The starting design was an 88-residue minibinder that laid its second helix across the strands and an adjoining loop of its target, small ribosomal subunit protein bS6 from Candidatus Roizmanbacteria.

Target sequence: MNVYEIAFITADDKAQEQKIVEDIITQHKGKVTQKNDWGERQFVYRMAHLSKGYYYIWNFTIEPDQLFELKKRLNITEQVVRYLILKVD

Starting binder: SLEETKAKLKKANELLQKLIKDGKSMPAEEFYFIFFEVAELLLQVRDALEAGLLSAEDYEKLDEEFKEADKTRQAIEKDFGIDYDPNQ

Computed backbone of the complex, before any changes:
Amino acid sequence: MNVYEIAFITADDKAQEQKIVEDIITQHKGKVTQKNDWGERQFVYRMAHLSKGYYYIWNFTIEPDQLFELKKRLNITEQVVRYLILKVD
Amino acid sequence: SLEETKAKLKKANELLQKLIKDGKSMPAEEFYFIFFEVAELLLQVRDALEAGLLSAEDYEKLDEEFKEADKTRQAIEKDFGIDYDPNQ
Repeated sequence: MNVYEIAFITADDKAQEQKIVEDIITQHKGKVTQKNDWGERQFVYRMAHLSKGYYYIWNFTIEPDQLFELKKRLNITEQVVRYLILKVD
Repeated sequence: SLEETKAKLKKANELLQKLIKDGKSMPAEEFYFIFFEVAELLLQVRDALEAGLLSAEDYEKLDEEFKEADKTRQAIEKDFGIDYDPNQ
């Protein structure tokens, strides 16, 4: 198990969208360990045809061999506008 | 749309320089906001270049500038340990 940080953006600030991301992590045998919500931010340029989005920074643990499949699943999840993952040392 | 594409690339380069200069010392939330903005701007420049609507001369110049900016973005990703997929 390694510790990672995910920064992700959703179109709406709904509990269901956060649950979708947490469920995806759990489905890949990961666990969300910390959640920080930054709230709404206006985009300078439209992102996915949106002028604003909701930003989250979560820490989670997952086996490194699950990261590739986790990213593939996030890439097809419409509720996730953008994301990045960073390994925490 | 040539002028829009130039403006986006110029802004992306300005933000890239800010990440180079201040990225290690800025709050993480500020870093991620700027990084997401740079990535989106470069995606939109790439899409404009691929649309085939620019003259050959304009395309060649902007494509060269885009590739340089994109190399800088990739270097920042490597330096900070960021795993970002530009084809999201």

On that helix, binder Tyr32, Phe35 and Phe36 covered a largely hydrophobic patch that included target Ala7, Ile9, Ile57 and Leu84. Binder Glu37, Glu40, Leu41 and Gln44 met the target loop running from Val44 to Met47. The binder's tail, from Ile82 onward, followed the target strand around Ile85.

None of these binders was made or assayed, so all structures and effects on binding are computed predictions. Substituted residues always belong to the binder, and each step was compared with the baseline, the best design up to that point.

## Step 1: Phe33Asn + Leu41Phe + Asp83Gln

Phe33 had rested against target Arg41 and Tyr55, and Leu41 against target Tyr45. In the tail, Asp83 had formed a salt bridge with target Lys71 and a backbone hydrogen bond with target Ile85. Together the substitutions were predicted to destabilize the complex greatly. The variant could not be placed reliably on the target, so the cause remained open.

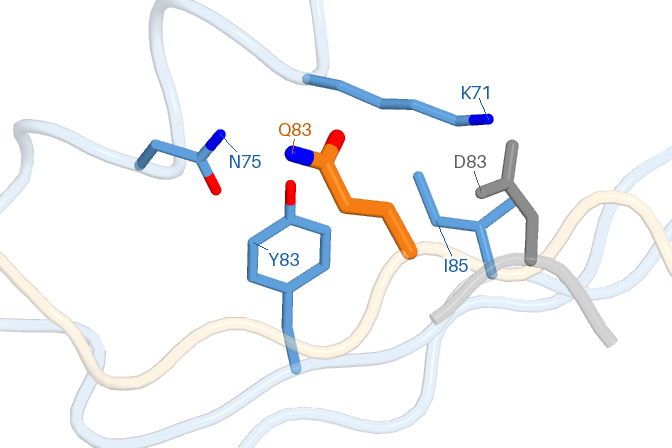
Binder Asp83Gln, with the old side chain in gray, the new one in orange, and target Lys71, Asn75, Tyr83 and Ile85 in blue. In every panel, a dashed line is a polar contact in that particular model; the description keeps to bonds found in a majority of the models.

## Step 2: Glu37Phe

Glu37, on the second helix, had touched target Val44. Phenylalanine brought a large predicted loss. No dependable binding geometry emerged, though a bulky ring may fit poorly beside the target loop.

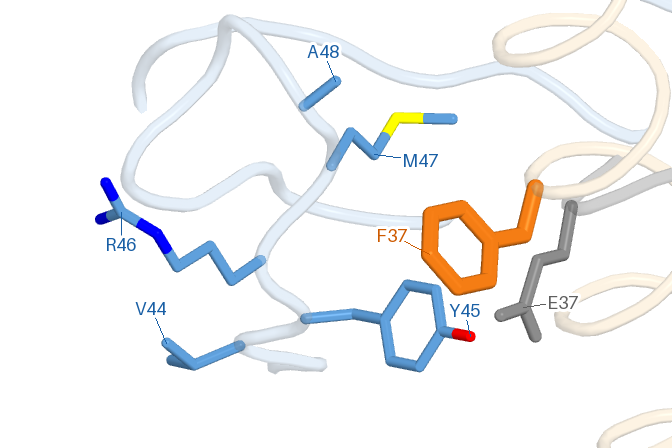
Binder Glu37Phe beside target Val44, Tyr45, Arg46, Met47 and Ala48.

## Step 3: Ile82Glu

Ile82, in the tail, had leaned on target Leu84. The predicted loss was large, and the binder's position became uncertain. A carboxylate is costly to remove from water, which probably made it a poor partner for leucine.

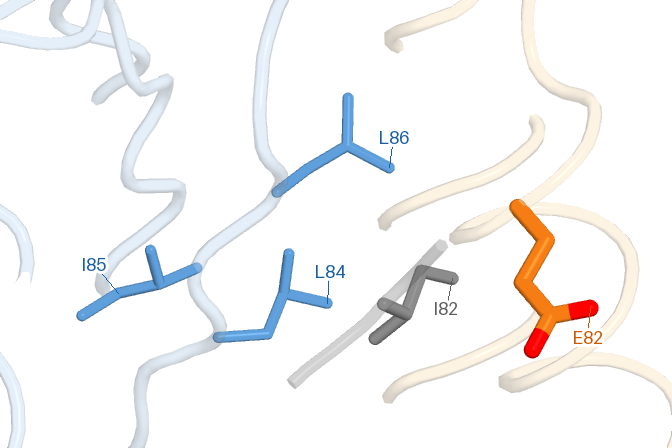
Binder Ile82Glu, overlaid on the earlier design's pose, with target Leu84, Ile85 and Leu86.

## Step 4: Ala28Lys + Gln44Asn

On the second helix, Ala28 had grazed target Trp38, while Gln44 had hydrogen-bonded to the backbone of target Arg46. The pair was predicted to stabilize the complex and became the baseline. Lys28 formed a salt bridge with target Glu5, whereas the shorter Asn44 hardly reached target Arg46. The new charge pair was the likelier contributor, but neither substitution was tried alone.

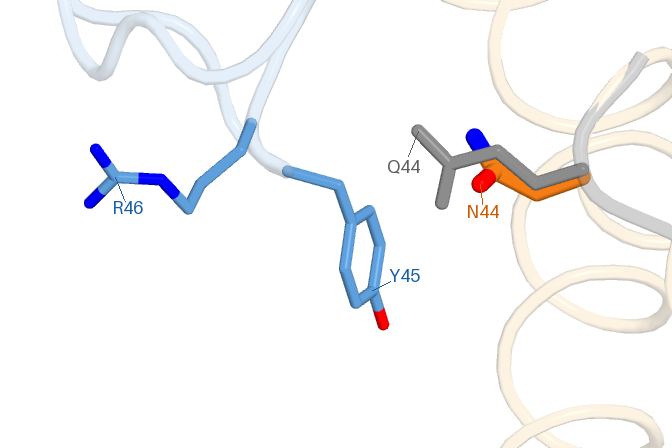
Binder Gln44Asn near target Tyr45 and Arg46.

## Step 5: Leu41Ala

Leu41 had lain against target Tyr45. Trimming it left predicted stability about the same, and the baseline kept leucine. Ala41 still touched that ring, and binder Glu37 gained a hydrogen bond to the backbone of target Val44. A methyl group apparently sufficed here.

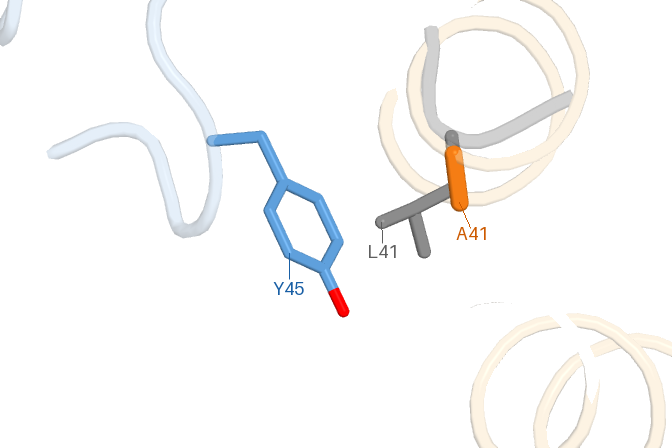
Binder Leu41Ala next to target Tyr45.

## Step 6: Glu40Asn

Glu40 had contacted target Met47 and formed a salt bridge with target Arg82. Asparagine gave a large predicted gain and was carried forward. It kept the methionine contact and hydrogen-bonded to the backbone of target Tyr45 and Arg46. Binder Glu37 also engaged target Phe43 and the backbone of target Val44, while binder Glu29 drew away from target Ile57. An amide can both donate and accept hydrogen bonds, and securing the loop this way probably outweighed the lost salt bridge.

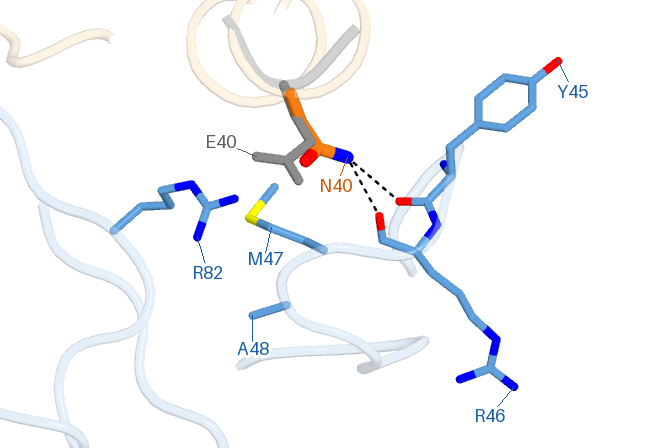
Binder Glu40Asn among target Tyr45, Arg46, Met47, Ala48 and Arg82.

## Step 7: Phe33Tyr

Phe33 had sat against target Arg41 and Tyr55. Adding a hydroxyl was predicted to be roughly neutral, so the baseline stood. Tyr33 retained those neighbors and hydrogen-bonded to the backbone of target Gln42, perhaps merely replacing a bond to water.

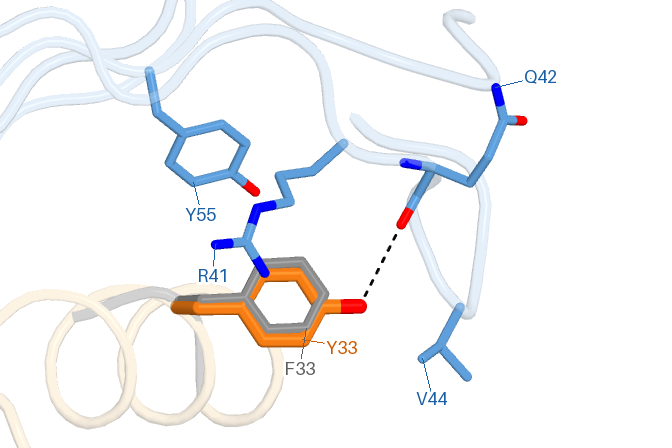
Binder Phe33Tyr with target Arg41, Gln42, Val44 and Tyr55.

## Step 8: Glu29Ile + Phe33Tyr + Leu41Ala

Glu29 had touched target Trp38, Phe33 had met target Arg41 and Tyr55, and Leu41 by now only brushed target Tyr45. The result was a predicted gain, and all three substitutions entered the baseline.

Ile29 spanned target Trp38 and Ile57, Tyr33 kept the old ring's partners, and Ala41 settled against target Tyr45, as did Lys11 from the binder's first helix. Binder Tyr32 reached target Leu86, while binder Phe36 left target Tyr55. Isoleucine plausibly suited its nonpolar neighbors better than glutamate had. The other substitutions had been neutral singly, but a joint effect could not be excluded.

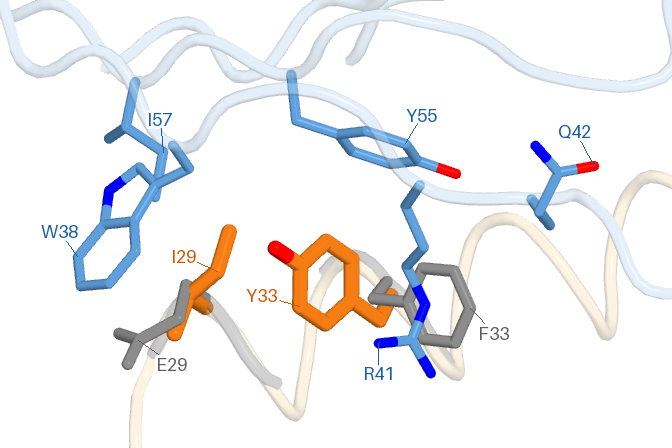
Binder Phe33Tyr and Glu29Ile with target Trp38, Arg41, Gln42, Tyr55 and Ile57.

## Step 9: Ile29Gln + Tyr32Ile + Leu43Lys

Ile29 had contacted target Trp38 and Ile57, and Leu43 had skimmed target Arg82. Tyr32 had hydrogen-bonded to target Glu5 and covered target Ala7, Ile57, Leu84 and Leu86. Predicted stability hardly changed, and the set was not kept. Gln29 touched only target Trp38, Ile32 met target Ala7 and Trp38, and Lys43 lay against the like-charged target Arg82. New packing by binder Tyr33, Phe36 and Ile82 may have offset these apparent costs.

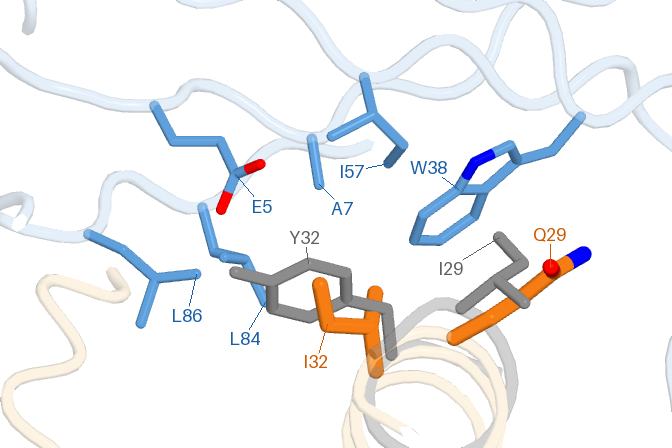
Binder Tyr32Ile and Ile29Gln with target Glu5, Ala7, Trp38, Ile57, Leu84 and Leu86.

## Step 10: Glu37Ala + Asp85Gly

Glu37 had lain against target Phe43 and Val44, bonding to the latter's backbone, and the tail's Asp85 had hydrogen-bonded to target Asn75. This pair was predicted to destabilize the complex severely. Ala37 scarcely reached target Val44, Gly85 made a backbone bond to target Tyr83, and neighboring tail residues lost packing. Either a weaker hold on the target loop or a more flexible tail could have been responsible.

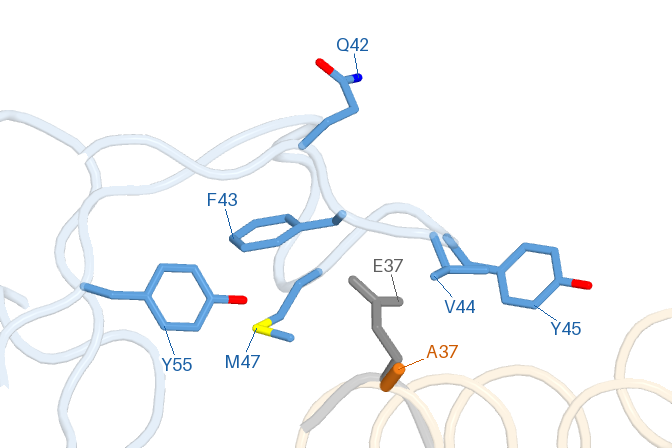
Binder Glu37Ala with target Gln42, Phe43, Val44, Tyr45, Met47 and Tyr55.

## Step 11: Phe36Trp + Asn40Ser + Ala41Trp

Phe36 had nestled among target Ala7, Ile9, Arg82, Tyr83 and Leu84. Asn40 had bonded to the target loop's backbone and, in this baseline, to target Arg82, while Ala41 had touched target Tyr45. A large predicted loss followed. Both tryptophans found extra neighbors, but Ser40 made only glancing contact, and binder Glu37 lost its bond to target Val44. The added bulk may have disturbed the fit, or serine may have been too short to hold the loop.

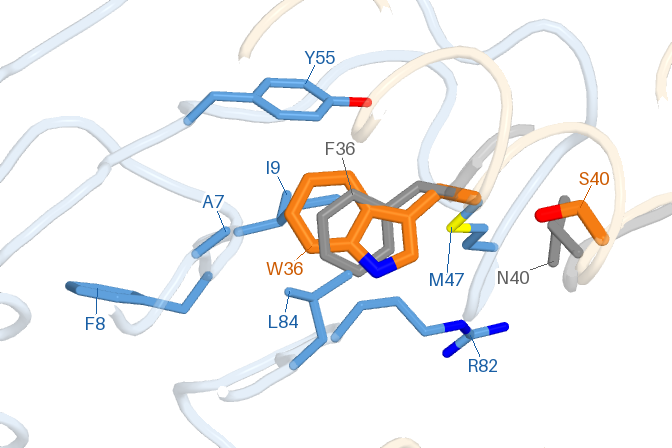
Binder Phe36Trp and Asn40Ser with target Ala7, Phe8, Ile9, Met47, Tyr55, Arg82 and Leu84.

## Step 12: Phe36His + Tyr84Trp

Phe36 had occupied the hydrophobic patch on the target's strands, and the tail's Tyr84 had touched target Leu84. The predicted loss was large. His36 gained target Tyr55 but lost target Ala7 and Arg82, while Trp84 kept the leucine contact. A smaller, more polar ring probably suited the patch poorly, although the tail substitution could have contributed.

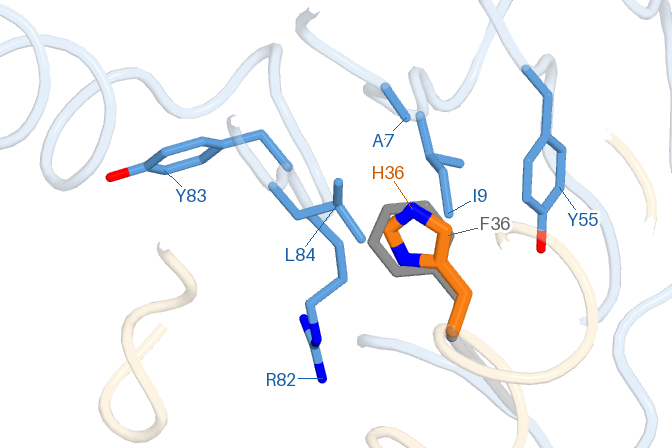
Binder Phe36His among target Ala7, Ile9, Tyr55, Arg82, Tyr83 and Leu84.

## Step 13: Phe36Met + Asp83Met

Phe36 had filled the same patch, and Asp83 had paired with target Lys71 and the backbone of target Ile85. The methionines were predicted to destabilize the complex. Met36 retained the ring's partners and added target Tyr55. Met83 kept the backbone bond and reached target Tyr4 and Leu86, but the salt bridge was gone. That missing charge pair, or a flexible chain replacing a rigid ring, might explain the loss.

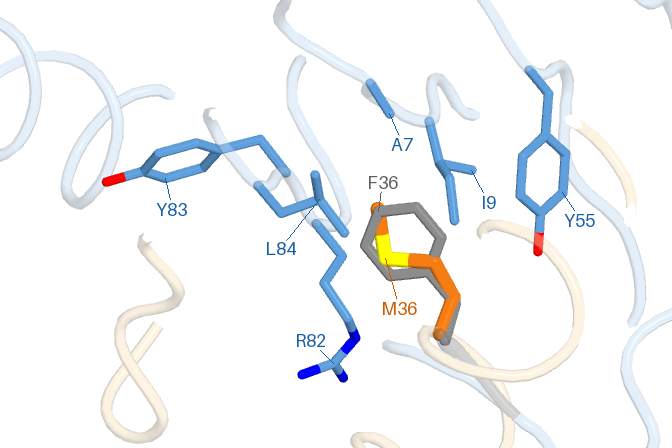
Binder Phe36Met among target Ala7, Ile9, Tyr55, Arg82, Tyr83 and Leu84.

## Step 14: Tyr32Trp + Tyr33Phe

Tyr32 had bonded to target Glu5 and covered the nonpolar surface beside it, while Tyr33 had met target Arg41 and Tyr55. These substitutions produced a large predicted loss. Both new rings kept nearly the same partners, so the contacts explained little, though binder Asn40 lost its bond to target Arg82. Because phenylalanine and tyrosine had earlier been interchangeable at binder position 33, tryptophan's bulk was the likelier cause.

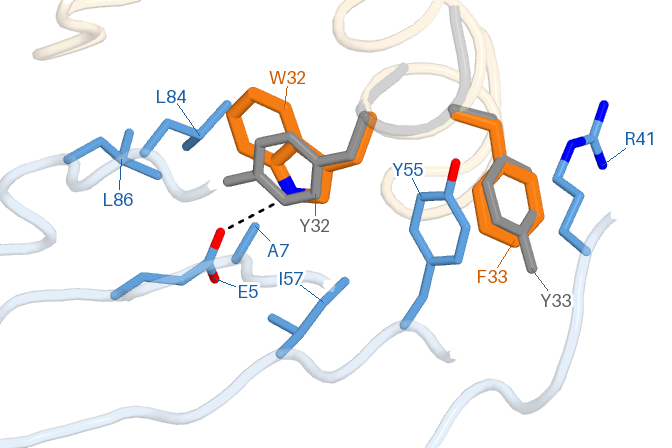
Binder Tyr32Trp and Tyr33Phe with target Glu5, Ala7, Arg41, Tyr55, Ile57, Leu84 and Leu86.

## Step 15: Tyr33His + Asn40Gln

Tyr33 had contacted target Arg41 and Tyr55, and Asn40 had bonded to target Arg82 and the backbone of target Tyr45 and Arg46. The outcome was a predicted loss. His33 hydrogen-bonded to target Tyr55 but left target Arg41. Gln40 still bonded to target Arg82 but no longer to the loop backbone. Its extra methylene may have misplaced the amide, though the two effects were not separated.

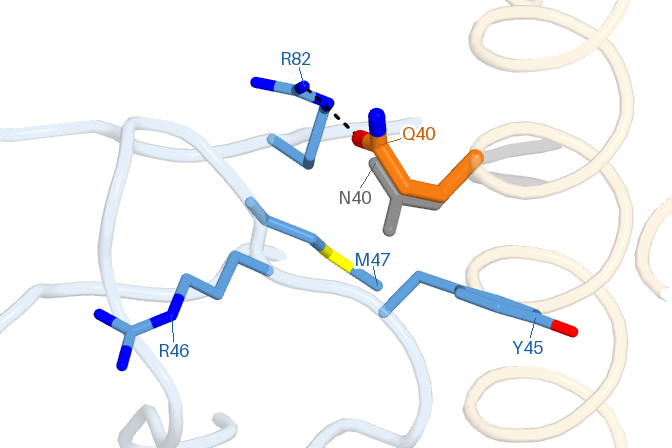
Binder Asn40Gln with target Tyr45, Arg46, Met47 and Arg82.

## Step 16: Glu37Arg

Glu37 had fitted against target Phe43 and Val44, with a hydrogen bond to the valine's backbone. Reversing its charge was predicted to destabilize the complex greatly. Arg37 found no lasting partner on the target, probably because its long, positive side chain could not accept that bond.

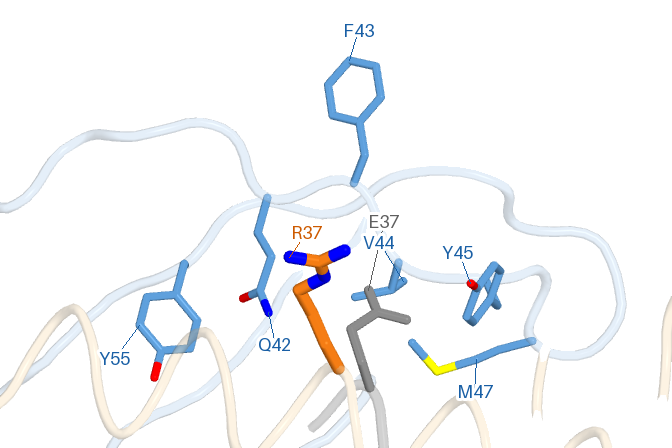
Binder Glu37Arg with target Gln42, Phe43, Val44, Tyr45, Met47 and Tyr55.

## Step 17: Phe35Ile

Phe35, on the second helix, had touched only target Leu84. Isoleucine caused a large predicted loss. It still met that leucine, but binder Tyr32 lost target Leu84 and Leu86, and binder Asp83 lost its packing against target Ile85. The ring may therefore have helped position its neighbors.

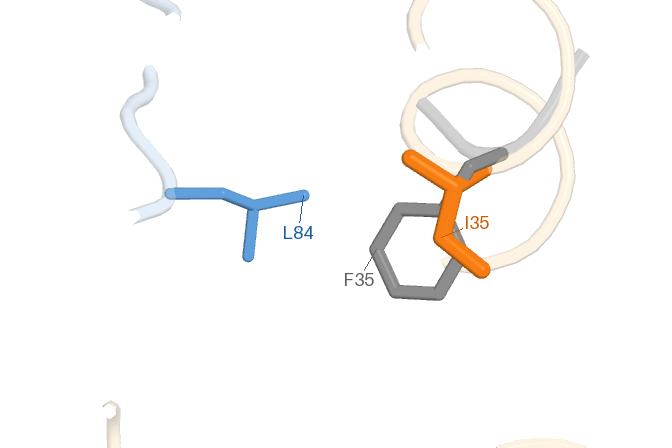
Binder Phe35Ile beside target Leu84.

## Step 18: Glu37Val + Asp83Asn

Glu37 had held the target at Phe43 and Val44, and Asp83 had engaged target Lys71 and Ile85. The pair was predicted to destabilize the complex sharply. Val37 made no persistent contact, while Asn83 kept the backbone bond and exchanged the salt bridge for a hydrogen bond. Both may have mattered, but the loss matched every other variant lacking binder Glu37.

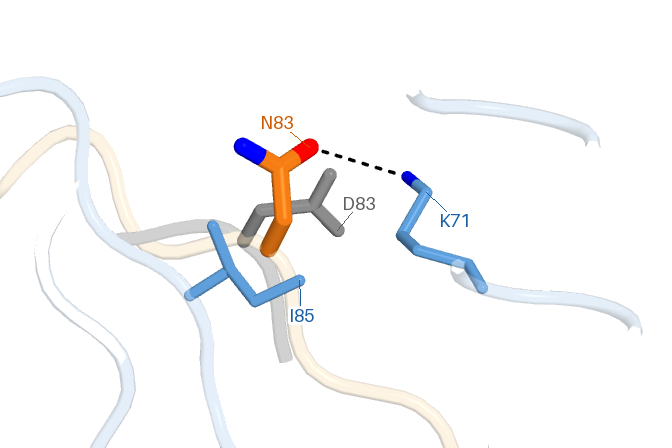
Binder Asp83Asn with target Lys71 and Ile85.

## The resulting design

The best design was the baseline from step 8, carrying Ala28Lys + Glu29Ile + Phe33Tyr + Glu40Asn + Leu41Ala + Gln44Asn. It showed a large predicted gain over the start, and its interface was modelled with confidence.

Final binder: SLEETKAKLKKANELLQKLIKDGKSMPKIEFYYIFFEVANALLNVRDALEAGLLSAEDYEKLDEEFKEADKTRQAIEKDFGIDYDPNQ

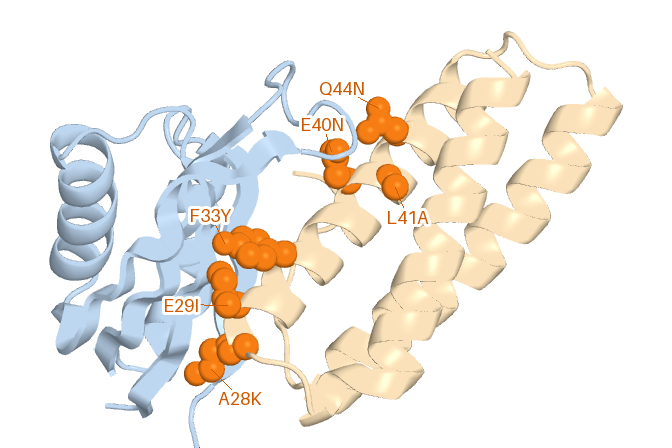
The whole final complex, with the target in pale blue, the binder in pale orange, and side chains that differ from the start as orange spheres.

Along the target loop, the predictions favored polar side chains able to hydrogen-bond to its backbone: asparagine at binder position 40, the clearest single gain, and glutamate at 37. Alanine sufficed at binder position 41.

Over the target's strands, they favored hydrophobic cover from binder Phe35, Phe36 and Ile82, with either tyrosine or phenylalanine at 33. Binder Lys28 opposite target Glu5, Ile29 against target Trp38 and Ile57, and Asp83 opposite target Lys71 also appeared favorable, although the evidence for these, as for binder Phe36, came from combined substitutions. Binder position 32 accommodated tyrosine or, in one combination, isoleucine.

The predictions argued against replacing binder Glu37 or Phe35, or putting a negative charge at 82. Less directly, they disfavored serine or glutamine at binder position 40, tryptophan at 32, and the replacements tried at 36 and 83. Overall, they favored a binder with closely fitted nonpolar side chains over the strands and hydrogen-bonding groups of suitable reach along the loop.